# Redesigning a two-helix grip on a metal-sensitive regulator

The target is a metal-sensitive transcriptional regulator from Candidatus Stercoripulliclostridium, and the sequence shown may be only one domain of it. The binder is a minibinder of 66 residues. Every structure and every outcome here is computed, not measured, so read each effect on binding as a prediction drawn from models.

Target: MNEACVNKHEYNADVIKRLKRIEGQIKGIVNMVEDGADCDAVLTQMLAAKGALKTVGNIVIKDHLTHCVKESIERGESDVMEAFSSIIEKFIN

Starting design: DDALRRALSLAKRLSRAQKRRGSVSEEAIEVAIQIVDFIIEALSNDGEGDEDDLERIIRRAEKFIQ

Two binder helices lie against the target. Helix 1 runs along the target helix from M81 to I92. There, the binder's L4 and L8 meet oily residues such as I92 and I88, K12 forms a salt bridge with the target's E89, and S15 hydrogen-bonds through its side chain to the backbone of S78. Helix 2 covers the stretch from N58 to I73. The binder's I33, V36, I39, I40 and L43 give it a greasy face, while D37 pairs with the target's K70 and S44 hydrogen-bonds to K62. Between the helices, the loop residue V24 rests on the target's G76.

Each round below starts from the working design, meaning the best one so far.

Round 1. The substitution is L43N, near the end of helix 2. L43 sits against the target's I61 and K62, and its backbone hydrogen-bonds to N58. In silico, the variant underperforms the working design by a wide margin, so L43 stays. The model gives no reliable placement for N43, so its new contacts can't be read. A likely reason is that asparagine is polar where leucine gave I61 an oily partner.

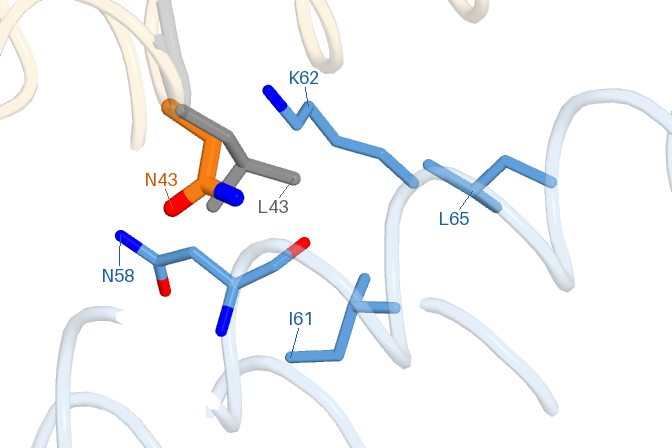
Close-up of L43N laid onto the earlier design's pose, with the old side chain in gray, the new one in orange and the target's N58, I61, K62 and L65 in blue. In every panel, a dashed line is a polar contact in that particular model; the text goes by what most predictions agree on, which may be fewer bonds.

Round 2. Q18M changes a residue on helix 1 that has only a faint contact with the target's S78. Predicted affinity is higher, and M18 joins the working design. The methionine now rests against both S78 and M81. Its longer reach into oily contact with M81 probably helps.

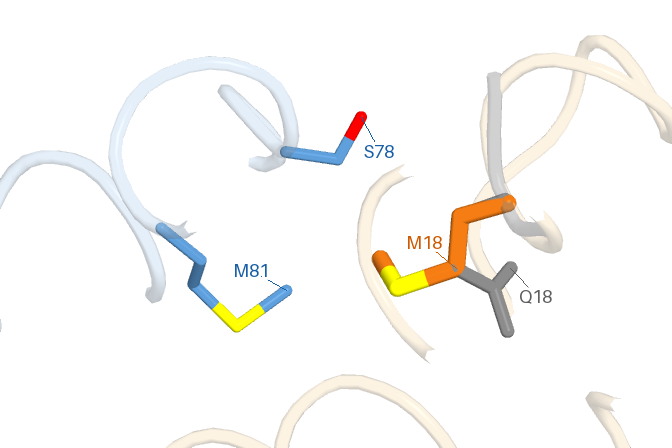
Close-up of Q18M beside the target's S78 and M81.

Round 3. Two substitutions arrive together: L4H at the start of helix 1 and S44V near the end of helix 2. L4 lies against the target's I92, and S44 hydrogen-bonds to K62. Computed binding goes down sharply, and the working design is unchanged. Neither new residue has a trustworthy position in the model. Valine can't replace the side-chain hydrogen bond to K62, which may be part of the cost, but the pair can't be separated.

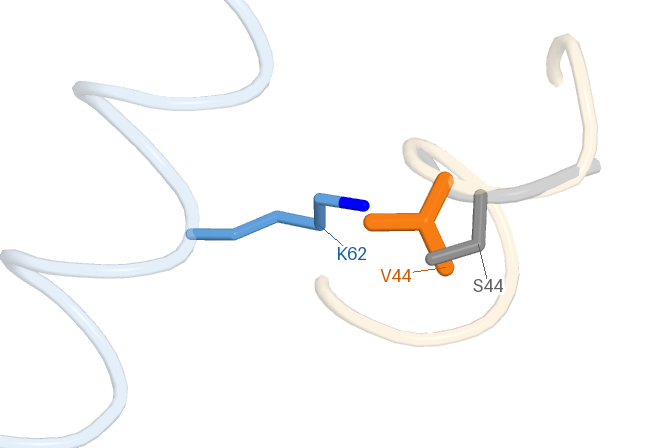
Close-up of S44V laid onto the earlier design's pose, with the target's K62.

Round 4. I29R puts a long, charged side chain on helix 2, where isoleucine touches the target's I73 and E74. The modelled interface neither improves nor deteriorates to any clear degree, so I29 remains. R29 keeps both contacts. Its positive charge should be at ease near the acidic E74, which may balance the loss of an oily residue beside I73.

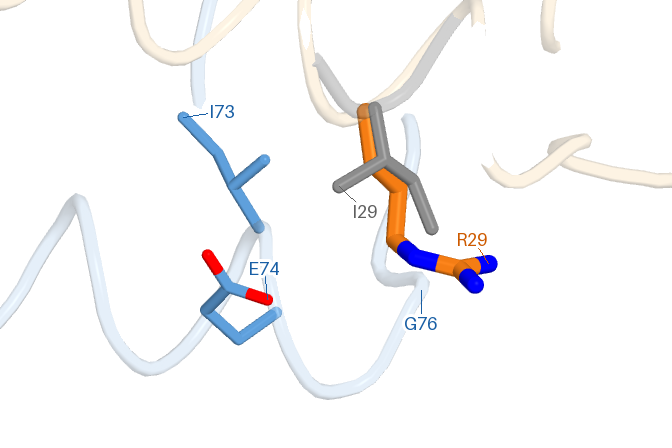
Close-up of I29R near the target's I73, E74 and G76.

Round 5. The same position is tested with I29L, a much gentler swap on paper. The starting point is again an isoleucine touching the target's I73 and E74. This time the variant underperforms in silico, and I29 is kept. L29 still meets I73 but no longer touches E74. That lost contact is the likeliest explanation, since the two side chains are equally oily.

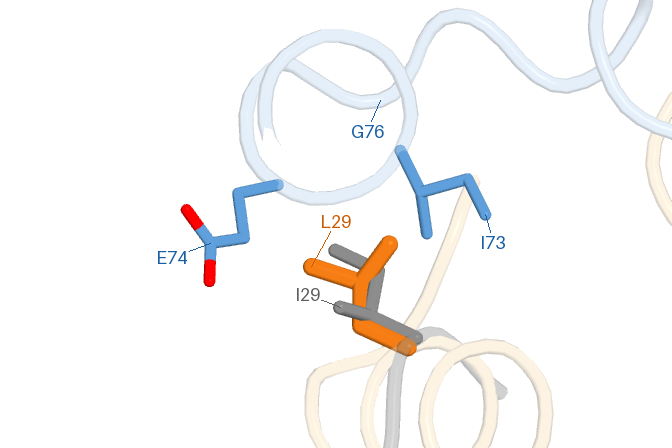
Close-up of I29L near the target's I73, E74 and G76.

Round 6. L8V trims a helix 1 residue that sits among the target's S85, I88 and E89, with its backbone hydrogen-bonded to S85. Predicted affinity is lower, and L8 stays. V8 touches the same three residues, but the backbone hydrogen bond is gone. Nearby, K12 loses E82 and S85 and R16 loses E82, while K19 gains a salt bridge with E82, S15 a hydrogen bond to E82's backbone and I33 a contact with E74. Valine is smaller, so it probably fills this spot less well.

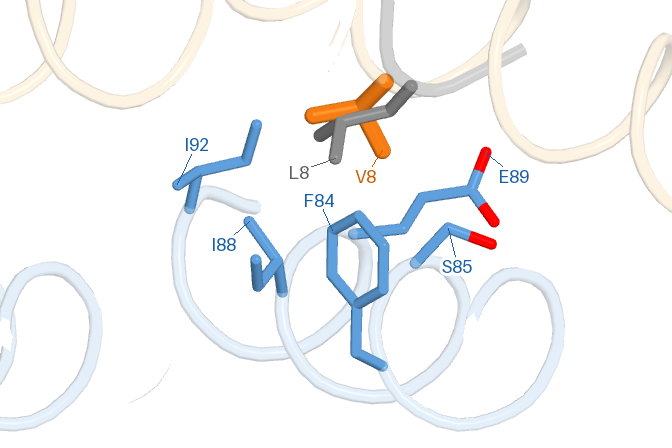
Close-up of L8V among the target's F84, S85, I88, E89 and I92.

Round 7. I29R returns, now paired with L43I. I29 touches the target's I73 and E74, and L43 lies against I61 and K62. The result is about level with the working design, which carries on unaltered. R29 holds its two contacts, I43 keeps I61 and K62 and adds N58, and S15 gains a hydrogen bond to the backbone of E82. Isoleucine is as oily as leucine and similar in size, which may be why the swap is tolerated.

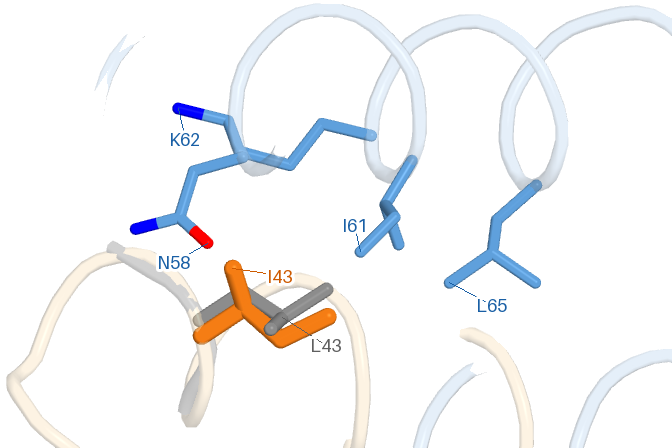
Close-up of L43I near the target's N58, I61, K62 and L65.

Round 8. L14K and I33F change one residue on each helix. L14 touches the target's M81, while I33 rests on K70 and I73. The modelled interface deteriorates badly, and both original residues are retained. No dependable pose emerges for either newcomer. Lysine brings a charge to a place where leucine met the oily M81, a plausible problem, though phenylalanine's extra bulk can't be ruled out.

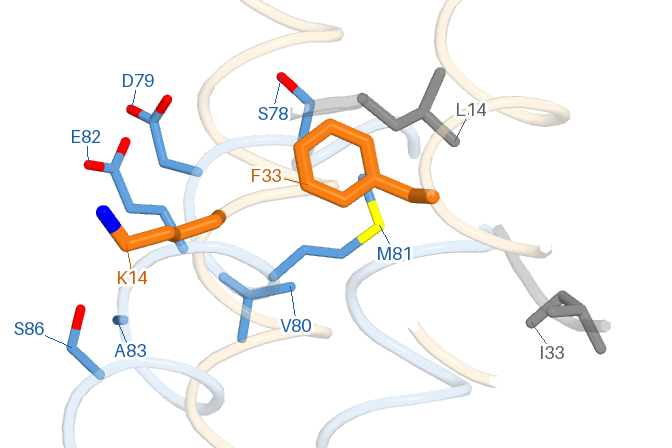
Close-up of L14K and I33F laid onto the earlier design's pose, with the target's S78, D79, V80, M81, E82, A83 and S86.

Round 9. Three substitutions come together: K12H, I40T and S44T. K12 touches the target's E82 and S85 and forms a salt bridge with E89. I40 lies against K62 and L65, and S44 hydrogen-bonds to K62. Computed binding goes down, so none is adopted. H12 hydrogen-bonds to E82 and E89, T40 keeps K62 and hydrogen-bonds to T66, and T44 has only slight contact with N58 and K62. Elsewhere, R5 lets go of I92. One likely cost is the oily contact with L65, which the smaller, more polar threonine gives up.

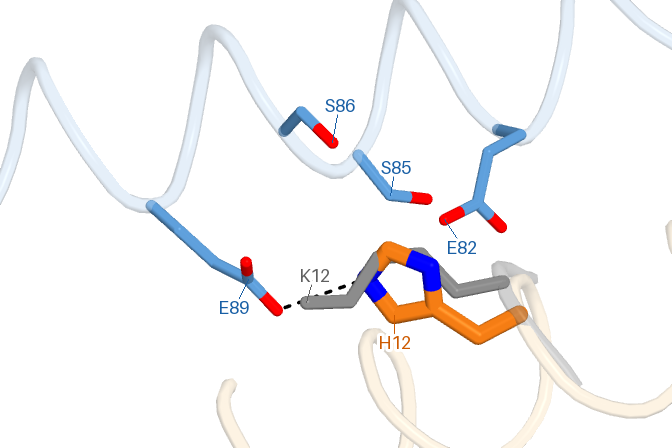
Close-up of K12H near the target's E82, S85, S86 and E89.

Round 10. R5E, K12N and S15Y all fall on helix 1. R5 touches the target's I92 and hydrogen-bonds to N93. K12 has its salt bridge with E89 and contacts with E82 and S85, and S15 hydrogen-bonds to the backbone of S78 while touching M81 and E82. The variant underperforms heavily in silico, and the working design stands. The model places none of the three convincingly. Together they remove two positive charges and add a negative one, a poor match for a surface carrying E82 and E89.

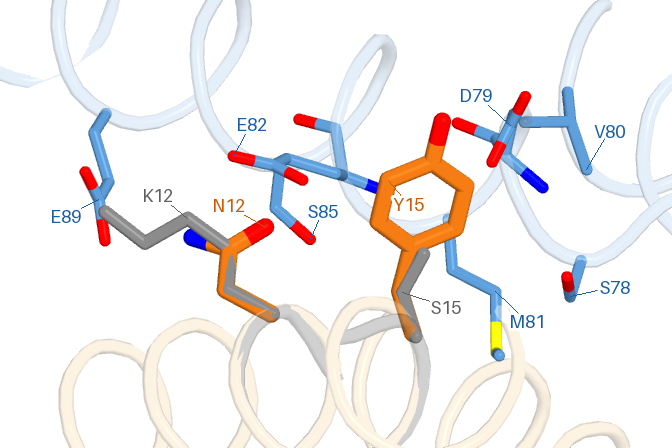
Close-up of K12N and S15Y laid onto the earlier design's pose, with the target's S78, D79, V80, M81, E82, S85 and E89.

Round 11. L14F and S44G are made together. L14 touches the target's M81, and S44 hydrogen-bonds to K62. Predicted affinity is essentially unchanged, so the working design keeps both original residues. F14 still reaches M81, as might be expected of another oily side chain. G44 has no lasting contact with the target, and M18 loses S78 and M81. In exchange, I35 gains M81, and I40 trades L65 for T66 and F84.

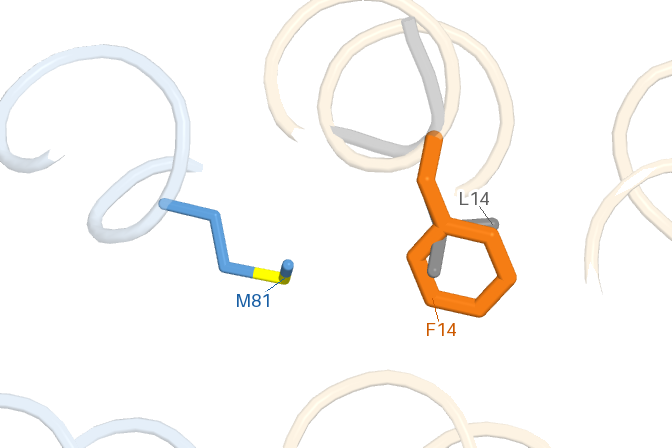
Close-up of L14F against the target's M81.

Round 12. S15H and L43S touch both helices. S15 hydrogen-bonds to the backbone of the target's S78 and contacts M81 and E82, while L43 lies on I61 and K62. Computed binding falls steeply, and neither change goes forward. Again the model offers no reliable view of the new residues. Serine is small and polar, so it probably fails L43's oily role much as asparagine did, but the share owed to histidine is unknown.

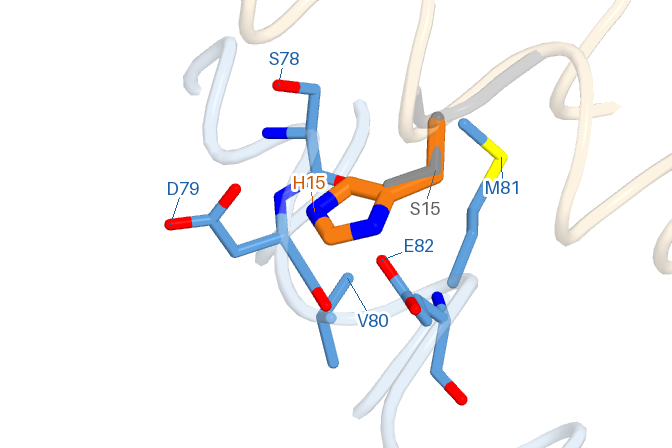
Close-up of S15H laid onto the earlier design's pose, with the target's S78, D79, V80, M81 and E82.

Round 13. K12R, A32L and V36L each keep the general character of the residue they replace. K12 pairs with the target's E89 and touches E82 and S85, A32 touches I73 and M81, and V36 meets L65, K70 and F84. Even so, predicted affinity is far lower, and the originals stay. R12 keeps the salt bridge, L32 holds only I73, and L36 swaps F84 for M81. R5 loses I92, and L14 loses M81. The two larger leucines may push helix 2 out of its best position.

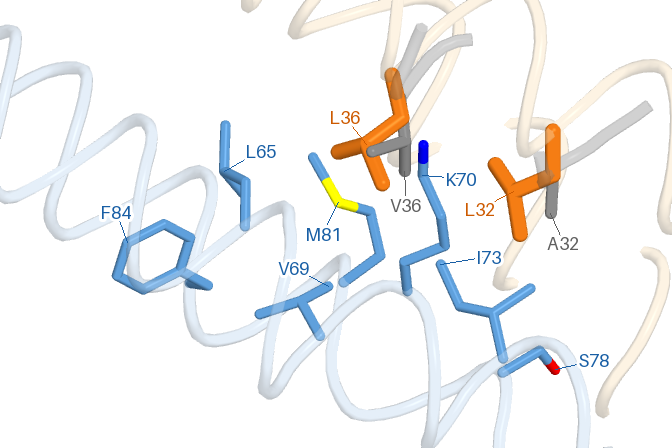
Close-up of A32L and V36L near the target's L65, V69, K70, I73, S78, M81 and F84.

Round 14. M18Q, I29R and A32G are combined, the first restoring the starting residue. M18 touches the target's S78 and M81, I29 meets I73 and E74, and A32 sits on I73 and M81. The variant outperforms the working design in silico, and all three changes are carried forward. Q18 keeps S78, R29 adds G76 to its earlier contacts, and G32 has only a light touch on I73 and M81. A11 gains M81, K19 gains S78, and S15 gains a hydrogen bond to E82's backbone. The small glycine may let the helices settle better, but no round isolates it.

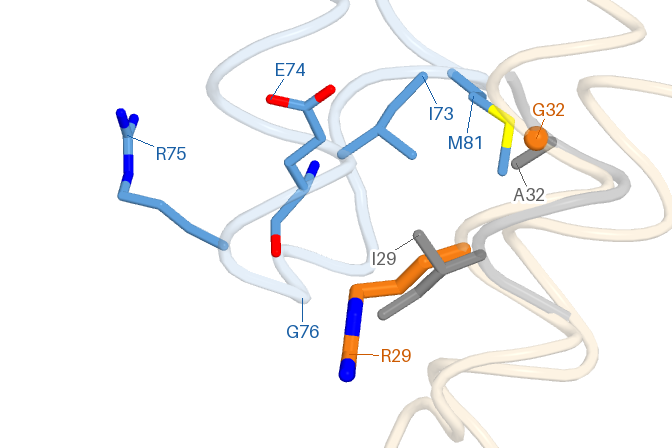
Close-up of I29R and A32G near the target's I73, E74, R75, G76 and M81.

Round 15. R5S, Q18L and R29I are tried on this updated design. R5 touches the target's I92 and hydrogen-bonds to N93, Q18 touches S78, and R29 meets I73, E74 and G76. The modelled interface deteriorates, so R5, Q18 and R29 remain. S5 makes no stable contact, probably because its side chain is too short. L18 keeps S78, I29 gives up G76, and K19 loses both S78 and its salt bridge with E82.

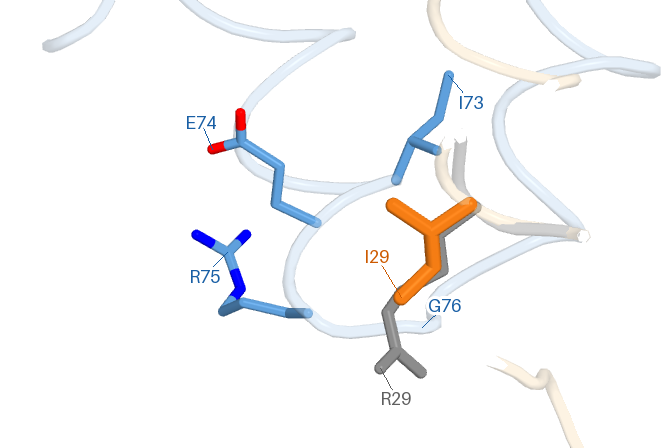
Close-up of R29I near the target's I73, E74, R75 and G76.

Round 16. R16N, V24H and I33Y span helix 1, the loop and helix 2. R16 forms a salt bridge with the target's E82, V24 touches G76 and S78, and I33 lies on K70, I73 and E74. Computed binding drops a long way, and the working design is kept. None of the new side chains can be placed with confidence. Asparagine has no charge to offer E82, one probable loss among three overlapping changes.

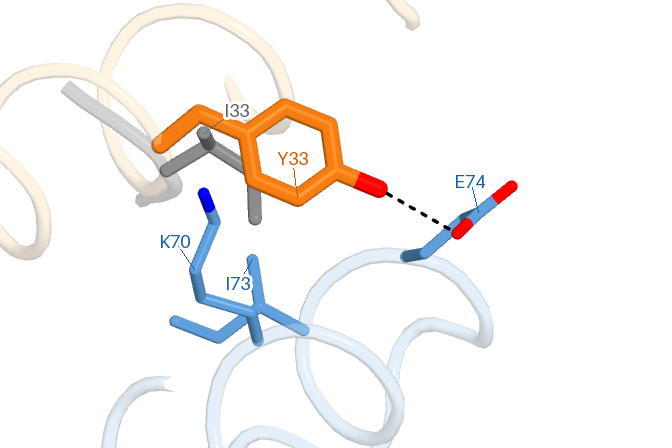
Close-up of I33Y laid onto the earlier design's pose, with the target's K70, I73 and E74.

Round 17. S15G and K19Q strip polar reach from helix 1. S15 hydrogen-bonds to the backbone of the target's S78 and E82 and touches M81, while K19 contacts S78 and D79 and forms a salt bridge with E82. Predicted affinity is higher, and G15 and Q19 enter the working design. G15 only grazes its old neighbors, and Q19 keeps D79 and E82 without the salt bridge. A11 moves from M81 to F84, I35 gains M81 and I39 gains L65. These contacts don't clearly explain the gain, and the two changes were not tested apart.

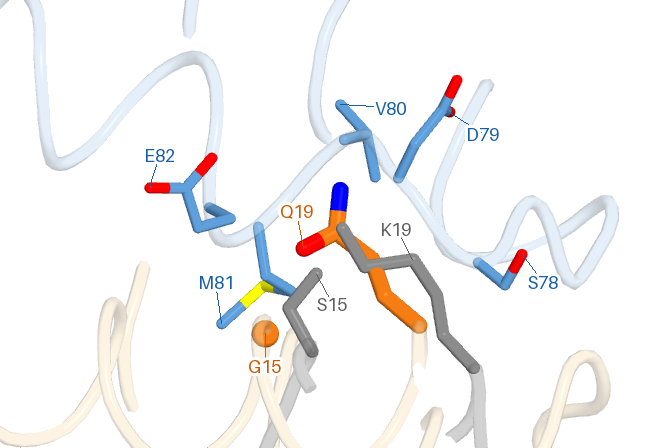
Close-up of S15G and K19Q near the target's S78, D79, V80, M81 and E82.

Round 18. A11P, G15A and S23T are introduced together. A11 touches the target's F84, G15 lies lightly along S78, M81 and E82, and S23 has a faint contact with S78. In silico the variant falls far behind, and the working design holds. P11 meets M81 and S85, A15 touches S78, and T23 has no lasting contact. Q19 loses D79 and E82, and V24 loses S78. Proline tends to disrupt a helix, so it is a natural suspect, though not an isolated one.

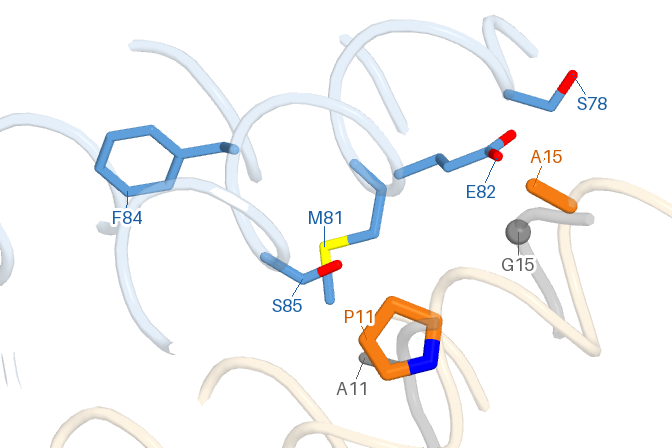
Close-up of A11P and G15A near the target's S78, M81, E82, F84 and S85.

Round 19. L8Y places an aromatic ring on helix 1, where leucine sits among the target's S85, I88 and E89. Predicted affinity is much lower, so L8 is retained. Y8 keeps I88 and reaches I92, but loses S85 and E89. R5 also loses I92, while I40 gains T66. The ring is probably too bulky for this spot.

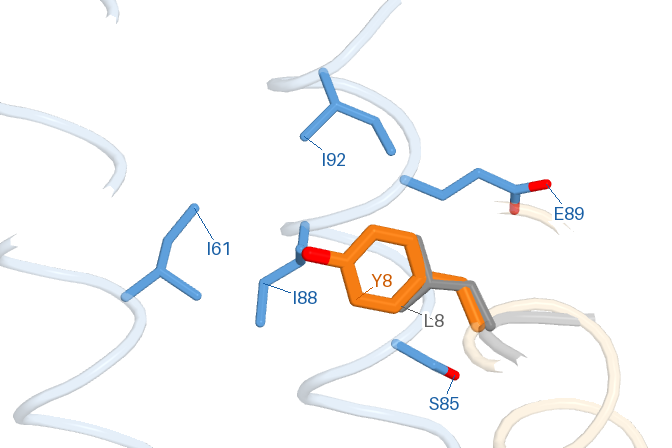
Close-up of L8Y near the target's I61, S85, I88, E89 and I92.

The best design overall is the one from round 17. It differs from the start by S15G, K19Q, I29R and A32G, with Q18 back in its original form, and its predicted binding is far better than the starting design's.

Final design: DDALRRALSLAKRLGRAQQRRGSVSEEAREVGIQIVDFIIEALSNDGEGDEDDLERIIRRAEKFIQ

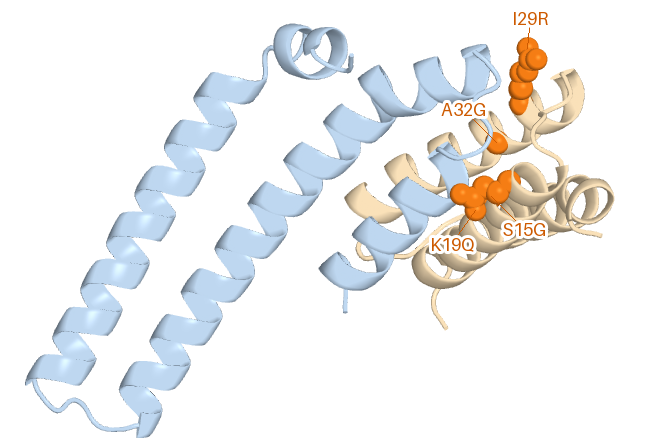
The whole final complex, with the target in pale blue, the binder in pale orange and the side chains that differ from the start as orange spheres.

What does this target want from a binder? The predictions favor an oily face on helix 2, with I33, V36, I39, I40 and L43 covering the stretch from the target's K62 to I73 and reaching F84. At position 43, isoleucine was tolerated alongside another change, while asparagine alone was very costly. Aromatic residues at position 33 appeared only in variants that fell far behind, always with other changes.

On helix 1, position 8 favors leucine: valine alone was worse, and tyrosine alone much worse. L4 and R5 cover the end of the target helix at I92. K12 and R16 offer positive charge to E89 and E82, and variants that removed either charge lost ground, though never in isolation. Charge isn't the whole story, because K12R also sat in a losing set.

Position 29 favors arginine or isoleucine over leucine, and arginine is part of the best design. Small residues suit positions 15 and 32 in that design, whereas bulkier ones there came only with losses, again in mixed sets. The hydrogen bond from S44 to K62 looks less essential, since a variant with glycine there held level.

The things to avoid, as far as these models can tell, are polar residues at position 43, a changed side-chain size at position 8 and, more tentatively, proline within helix 1.